Tuning a minibinder against a GNAT family acetyltransferase

The target is a GNAT family acetyltransferase from Mediterraneibacter.

Target sequence: MIDGKIIHRKLNKMPYSGSYQGMRFYLTAKEEQIEAYVYPEPFCMEKTPDDQKIHRQFPFNEEGFEQVTDWLNQMFEEKKEFWREARKNKFLI

Starting binder: MPELIYELRYKRNKVRVYKWPDGYEIALIANGEDIFRPFLPKVSERIAKRNARRAFYLRVLRPLQ

Backbone model:
């Protein structure tokens, strides 16, 4: 399960990114919104085709931080087999 | 497909540099987890490797001390 407790502190200074069991995420603050992306391994955000990225906005406040955390976990569970298959390509990891 | 051109390892930690036609992708792996994967457009291989070494030291190795 993705823990979002420190997300709001990091977004004030830089994008927050990482991976969880084949699902990559990339969060950034822009115009008082959280821009959140999920996409499959193995490449960086810039080299992942746009049609493989799922994007959503959340308000840049305490409610939004909770909402993006819930959304990340929902996206993980909803497409769990897809993320697992992406991670099997360990060529680049 | 990008080419792996450089790698440093220390225990379960590593940094890798992948060559793309338009730049370099750096992968930082700490304790088996992919924690940071920036893309560096329009830089030389020498600069990409230098950035990888610095990122590996600052984000991975130094925190272990």
């Amino acid at each position: 399960m993705i823990d979002g407790k420190i997300i709001h502190r990091k977004l004030n200074k830089m994008p927050y990114s990482g991976s969880y069991q084949g699902m990559r995420f990339y969060l950034t603050a822009k115009e008082e919104q959280i821009e959140a992306y999920v996409y499959p391994e193995p490449f960086c955000m810039e080299k992942t085709p746009d049609d493989q990225k799922i994007h959503r906005q959340f308000p840049f406040n305490e409610e939004g931080f909770e909402q993006v955390t819930d959304w990340l976990n929902q996206m993980f569970e909803e497409k769990k087999e897809f993320w697992r298959e992406a991670r099997k390509n360990k060529f680049l990891i | 497909m990008p080419e792996l051109i450089y790698e440093l390892r220390y225990k379960r930690n590593k940094v890798r540099v992948y060559k793309w036609p338009d730049g370099y992708e750096i992968a930082l792996i700490a304790n088996g987890e992919d924690i940071f994967r920036p893309f560096l457009p329009k830089v030389s291989e020498r600069i990409a490797k230098r950035n990888a070494r610095r990122a590996f030291y600052l984000r991975v190795l130094r925190p272990l001390q």

Every structure and binding outcome here is a computational prediction, not a measurement.

Q: Binder N51, in the first helix, makes no steady target contact. Up, down or flat: where does predicted binding go after N51E?

A: Down, so the starting design remains the incumbent. The variant has no reliable bound position, and the contacts don't explain why.

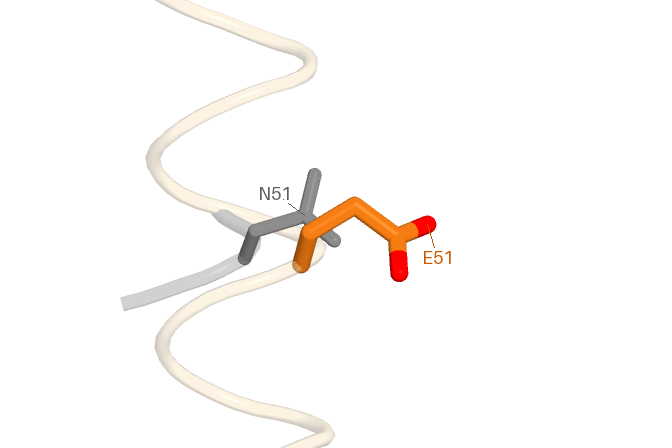
N51E, with the old side chain gray and the new one orange; target residues, blue in close-ups, are too distant to appear. These views use one predicted model apiece and draw its polar contacts as dashes; a bond that most other predictions lack is treated as absent in the text.

Q: Binder loop residue P2 touches target F43. E25, on the binder's third strand, packs against target C44 and hydrogen-bonds to its backbone, while loop residue F39 covers target C44, E46 and K47. True or false: P2K/E25K/F39Y strengthens binding?

A: False; predicted binding gets much weaker, with no convincing placement. Added positive charge near target K47 may be unwelcome, but no single change can be blamed.

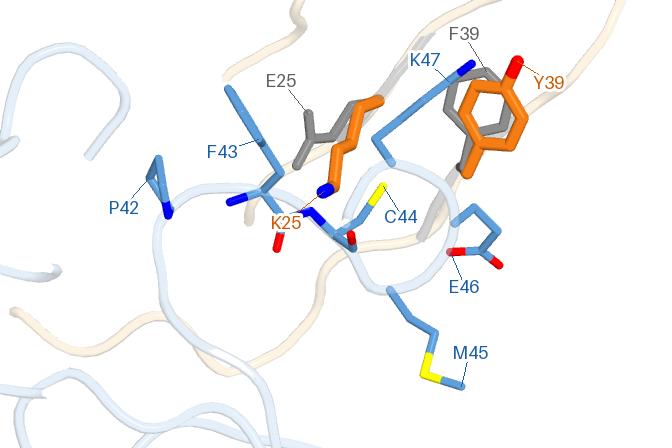
F39Y and E25K overlaid on the earlier pose, near target F43, C44, E46 and K47.

Q: Does E25W alone, replacing that partner of target C44, make the binder stick better?

A: No, predicted binding is far worse, and the docking becomes uncertain. Tryptophan may simply be too bulky here.

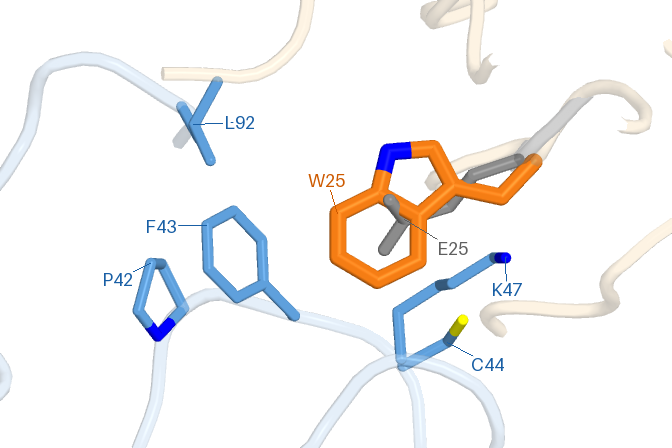
E25W overlaid on the earlier pose, near target P42, F43 and C44.

Q: Binder loop residue D34 forms a salt bridge with target R24, while E25 and F39 both meet target C44. Does E25M/D34Y/F39A compromise binding relative to the incumbent?

A: Yes, severely in the prediction, which yields no dependable complex. Giving up a charge pair and an aromatic ring's packing together is a plausible cause.

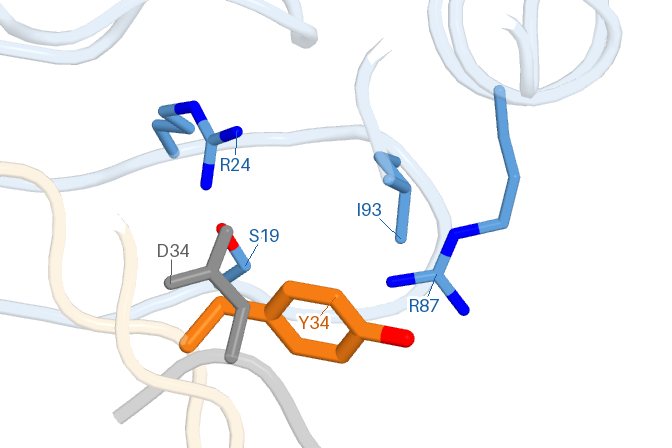
D34Y overlaid on the earlier pose, near target S19 and R24.

Q: Binder Y18, on the second strand, grazes target F91 and I93. D34 pairs with target R24, and binder loop residue R37 touches that like-charged arginine and target C44 while hydrogen-bonding to the target's P42 backbone. Quick question: does Y18M/D34I/R37Y bind better?

A: No, it is predicted to bind worse, without a clear pose. Any relief of arginine repulsion may be outweighed by losing the salt bridge.

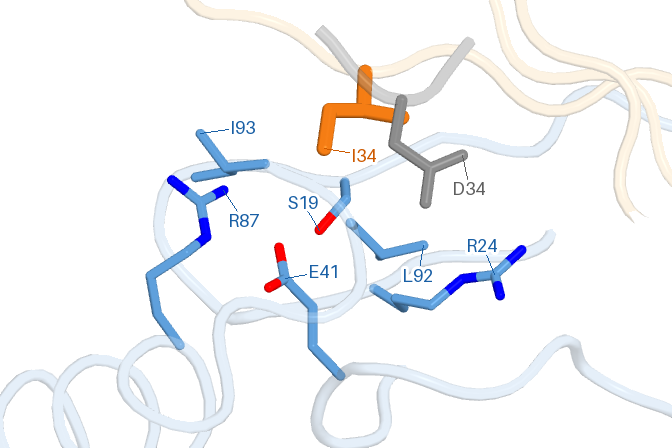
D34I with nearby target residues, including S19, R24 and E41.

Q: Binder K14, on the second strand, brushes target I93, E25 holds target C44, and loop residue F36 just reaches target S17. Is binding lost with K14R/E25A/F36P?

A: No, predicted binding improves, and this becomes the incumbent. The binder shifts, settling P36 against target S17, G18, S19 and R24, while A25 has no steady contact. Binder R14 and Y18 hydrogen-bond to the target backbone at I93 and F91 respectively, and binder A27 and I29 meet I93. Binder R37 leaves target R24 and C44.

Proline may stiffen the loop in a useful shape, and separating the arginines may ease repulsion, but the three changes share the credit.

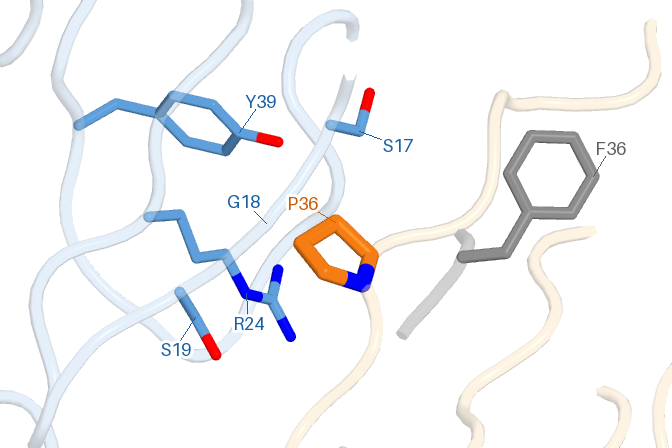
F36P beside target S17, G18, S19, R24 and Y39.

Q: Binder R16, on the second strand, hydrogen-bonds to the backbone of target I93. Up, down or flat: binding after R16A?

A: Up in the prediction, so R16A is carried forward. A16 makes no steady contact, but binder Y18 moves its packing from target L92 to I93, while binder R14 and I29 lose their hold on I93. Removing a long, charged side chain may let the ring settle against this hydrophobic residue.

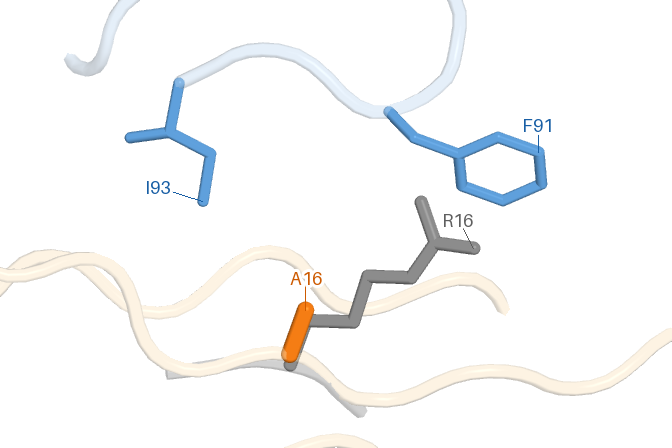
R16A beside target F91 and I93.

Q: Binder R9 and R14, on the first and second strands, have no steady contacts. F39 lies against target C44, E46 and K47, with a backbone hydrogen bond to E46. True or false: R9K/R14Y/F39M strengthens binding?

A: False; computed binding falls sharply and no trustworthy pose emerges. F39M is the natural suspect, since it swaps a contacting flat ring for a flexible chain, but it isn't tested alone.

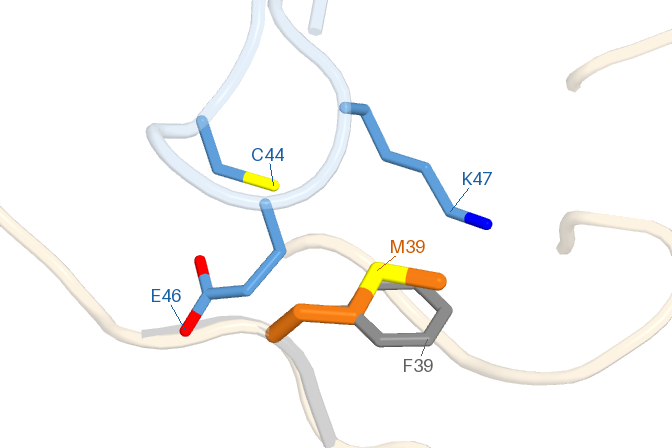
F39M overlaid on the earlier pose, near target C44, E46 and K47.

Q: Binder Y18 rests on target I93, while R9 and N51 lack steady contacts. What's your view: does R9K/Y18H/N51E make the binder stick better?

A: Yes, predicted binding improves, and all three changes join the incumbent. H18 keeps the contact with target I93, and K9 and E51 gain none. Binder P2 now packs against target F43, and binder D34 meets target E41 but loses a hydrogen bond to target S19.

The smaller ring may fit better, though the contacts don't settle it. N51E hurts on its own in the starting design, so either its effect depends on context or its companions outweigh it.

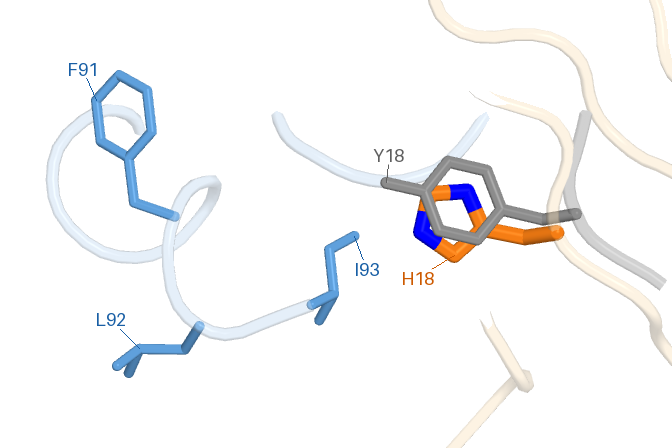
Y18H beside target F91, L92 and I93.

Q: Binder P2 sits against target F43, while R14 skims target I93 and H18 packs against it. Does P2K/R14Y/H18N compromise binding?

A: Yes, the predicted loss is large. K2 still touches target F43, and binder D34 regains its hydrogen bond to target S19, but neither Y14 nor N18 holds a steady contact. Losing the ring against target I93 probably contributes.

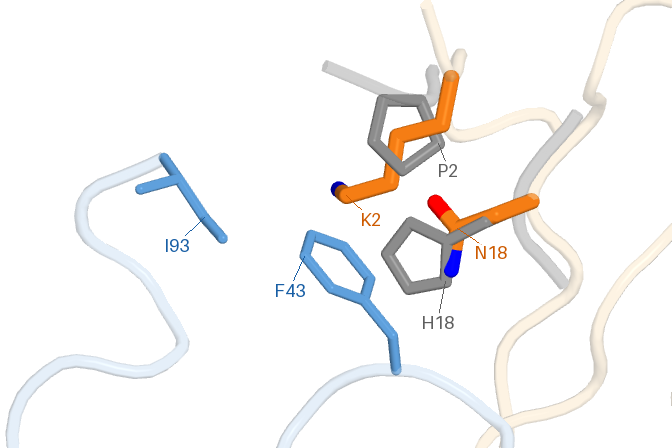
P2K and H18N with target F43 and I93.

Q: Binder H18 touches target I93, and loop residue P38 grazes target E46. Binder D34 bridges to target R24, makes a backbone hydrogen bond to target S19, and packs against both that serine and the target's like-charged E41. Quick question: does H18W/D34Y/P38H bind better?

A: No, modelled binding is far worse, with no settled placement. Three larger side chains may crowd the interface, and tyrosine cannot keep the salt bridge.

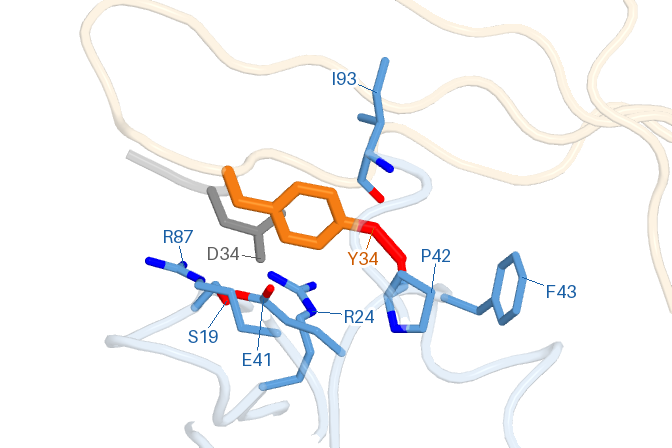
D34Y with nearby target residues, including S19, R24 and E41.

Q: Binder P38 makes only glancing contact with target E46. Is binding lost with P38K alone?

A: Yes, predicted binding declines steeply and the pose is uncertain. Although lysine could in principle pair with that glutamate, proline's restricted backbone may matter more, perhaps by positioning binder F39.

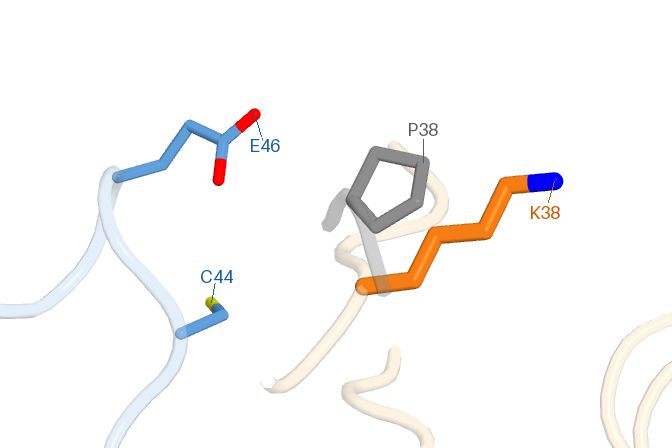
P38K overlaid on the earlier pose, near target C44 and E46.

Q: On the binder's second strand, R14 brushes target I93 and W20 lies against target F43 and K47. On its third, I29 touches target K90. Up, down or flat: binding after R14K/W20Y/I29H?

A: Far down in the prediction, with no reliable docking. A smaller ring at 20 or a more polar residue at 29 could weaken hydrophobic packing.

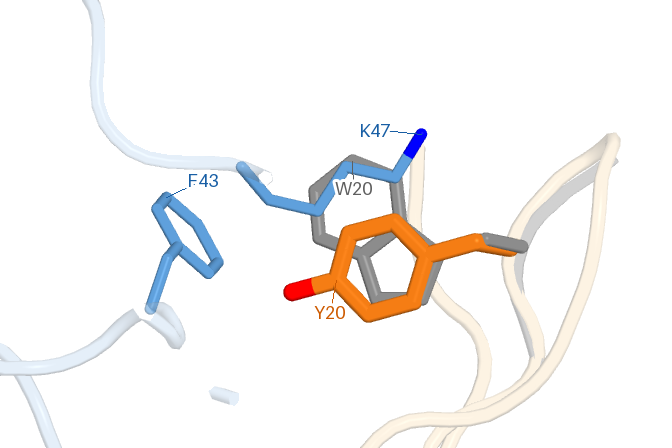
W20Y overlaid on the earlier pose, near target F43 and K47.

Q: M1, at the binder's tip, touches target F43 and I93, while W20 and F39 between them cover target F43, C44, E46 and K47. True or false: M1Y/W20L/F39I strengthens binding?

A: False; expected binding is much weaker, and the binder finds no clear seat. Branched side chains probably cannot replace the two broad aromatic faces, though M1Y may also contribute.

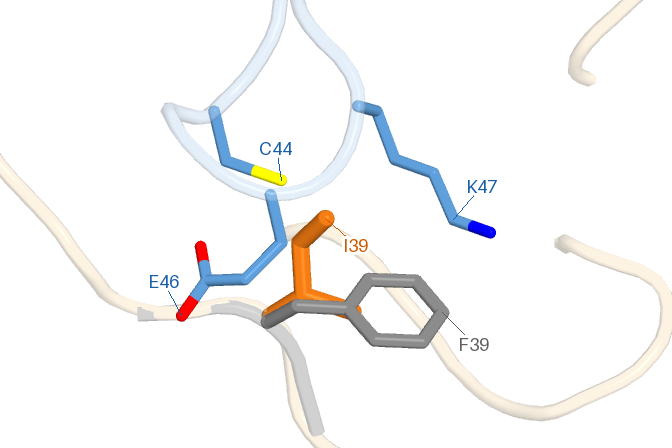
F39I overlaid on the earlier pose, near target C44, E46 and K47.

Q: Binder W20 meets target F43 and K47, D34 pairs with target R24, and P36 nestles against target G18, S19 and R24. Would you expect W20Y/D34R/P36T to make the binder stick better?

A: No, predicted binding is far worse, without a credible pose. Arginine at 34 would turn attraction to target R24 into repulsion, and the other changes may loosen packing.

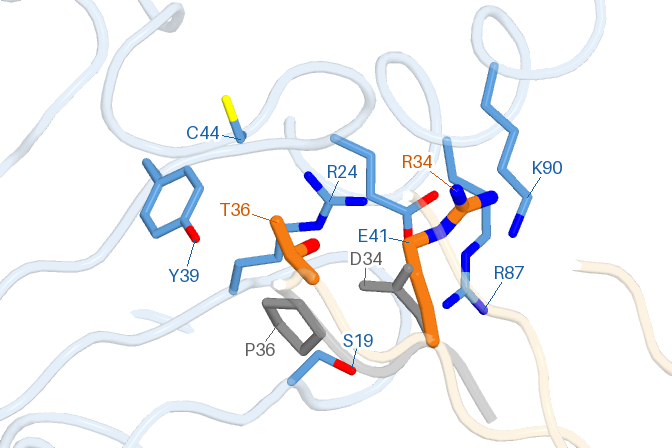
D34R and P36T overlaid on the earlier pose, near target S19, R24 and E41.

Q: Binder F39 spans target C44, E46 and K47. Does F39L alone compromise binding relative to the incumbent?

A: Yes, computed binding drops heavily, leaving the placement unresolved. Leucine is also hydrophobic, so this single change suggests that the site needs phenylalanine's size or flat shape.

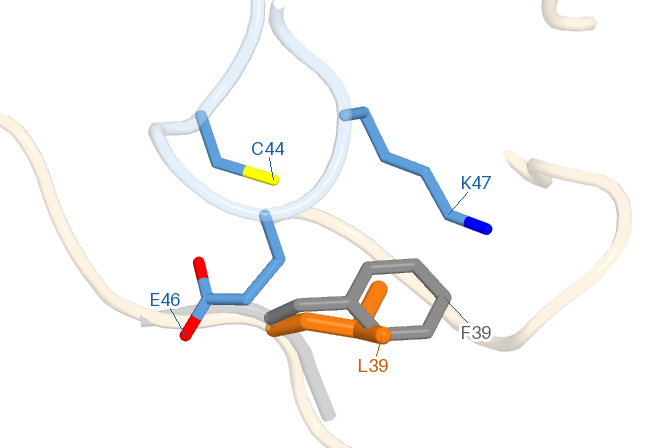
F39L overlaid on the earlier pose, near target C44, E46 and K47.

The best design comes from round nine and carries R9K/K14R/R16A/Y18H/E25A/F36P/N51E. It is predicted to bind far better than the start, with a confidently modelled interface.

Final binder: MPELIYELKYKRNRVAVHKWPDGYAIALIANGEDIPRPFLPKVSERIAKREARRAFYLRVLRPLQ

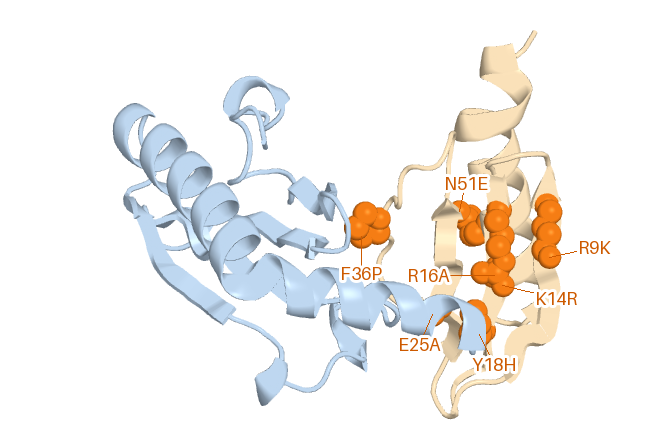
The final complex, with the target pale blue, the binder pale orange and side chains that differ from the start as orange spheres.

The predictions favor aromatic rings against the target's F43 to K47 stretch: binder W20 on F43 and K47, and binder F39 on C44, E46 and K47. The evidence is strongest for F39, since W20 is only changed alongside other residues. Binder M1 and P2 add packing against target F43, and binder D22 supplies a salt bridge to target K47.

Around target S19 and R24, they favor an acidic residue at binder position 34 and proline at 36. Near the target's C-terminus, they favor a modest ring at 18 against target I93, a small residue at 16, and hydrophobic I29 against target K90. Apart from position 16, these preferences are inferred from combined changes.

The changes to avoid, on these predictions, are shrinking the rings at binder positions 20 and 39, removing the negative charge at 34, adding bulk at 25, and replacing P38, which appears to matter despite hardly reaching the target.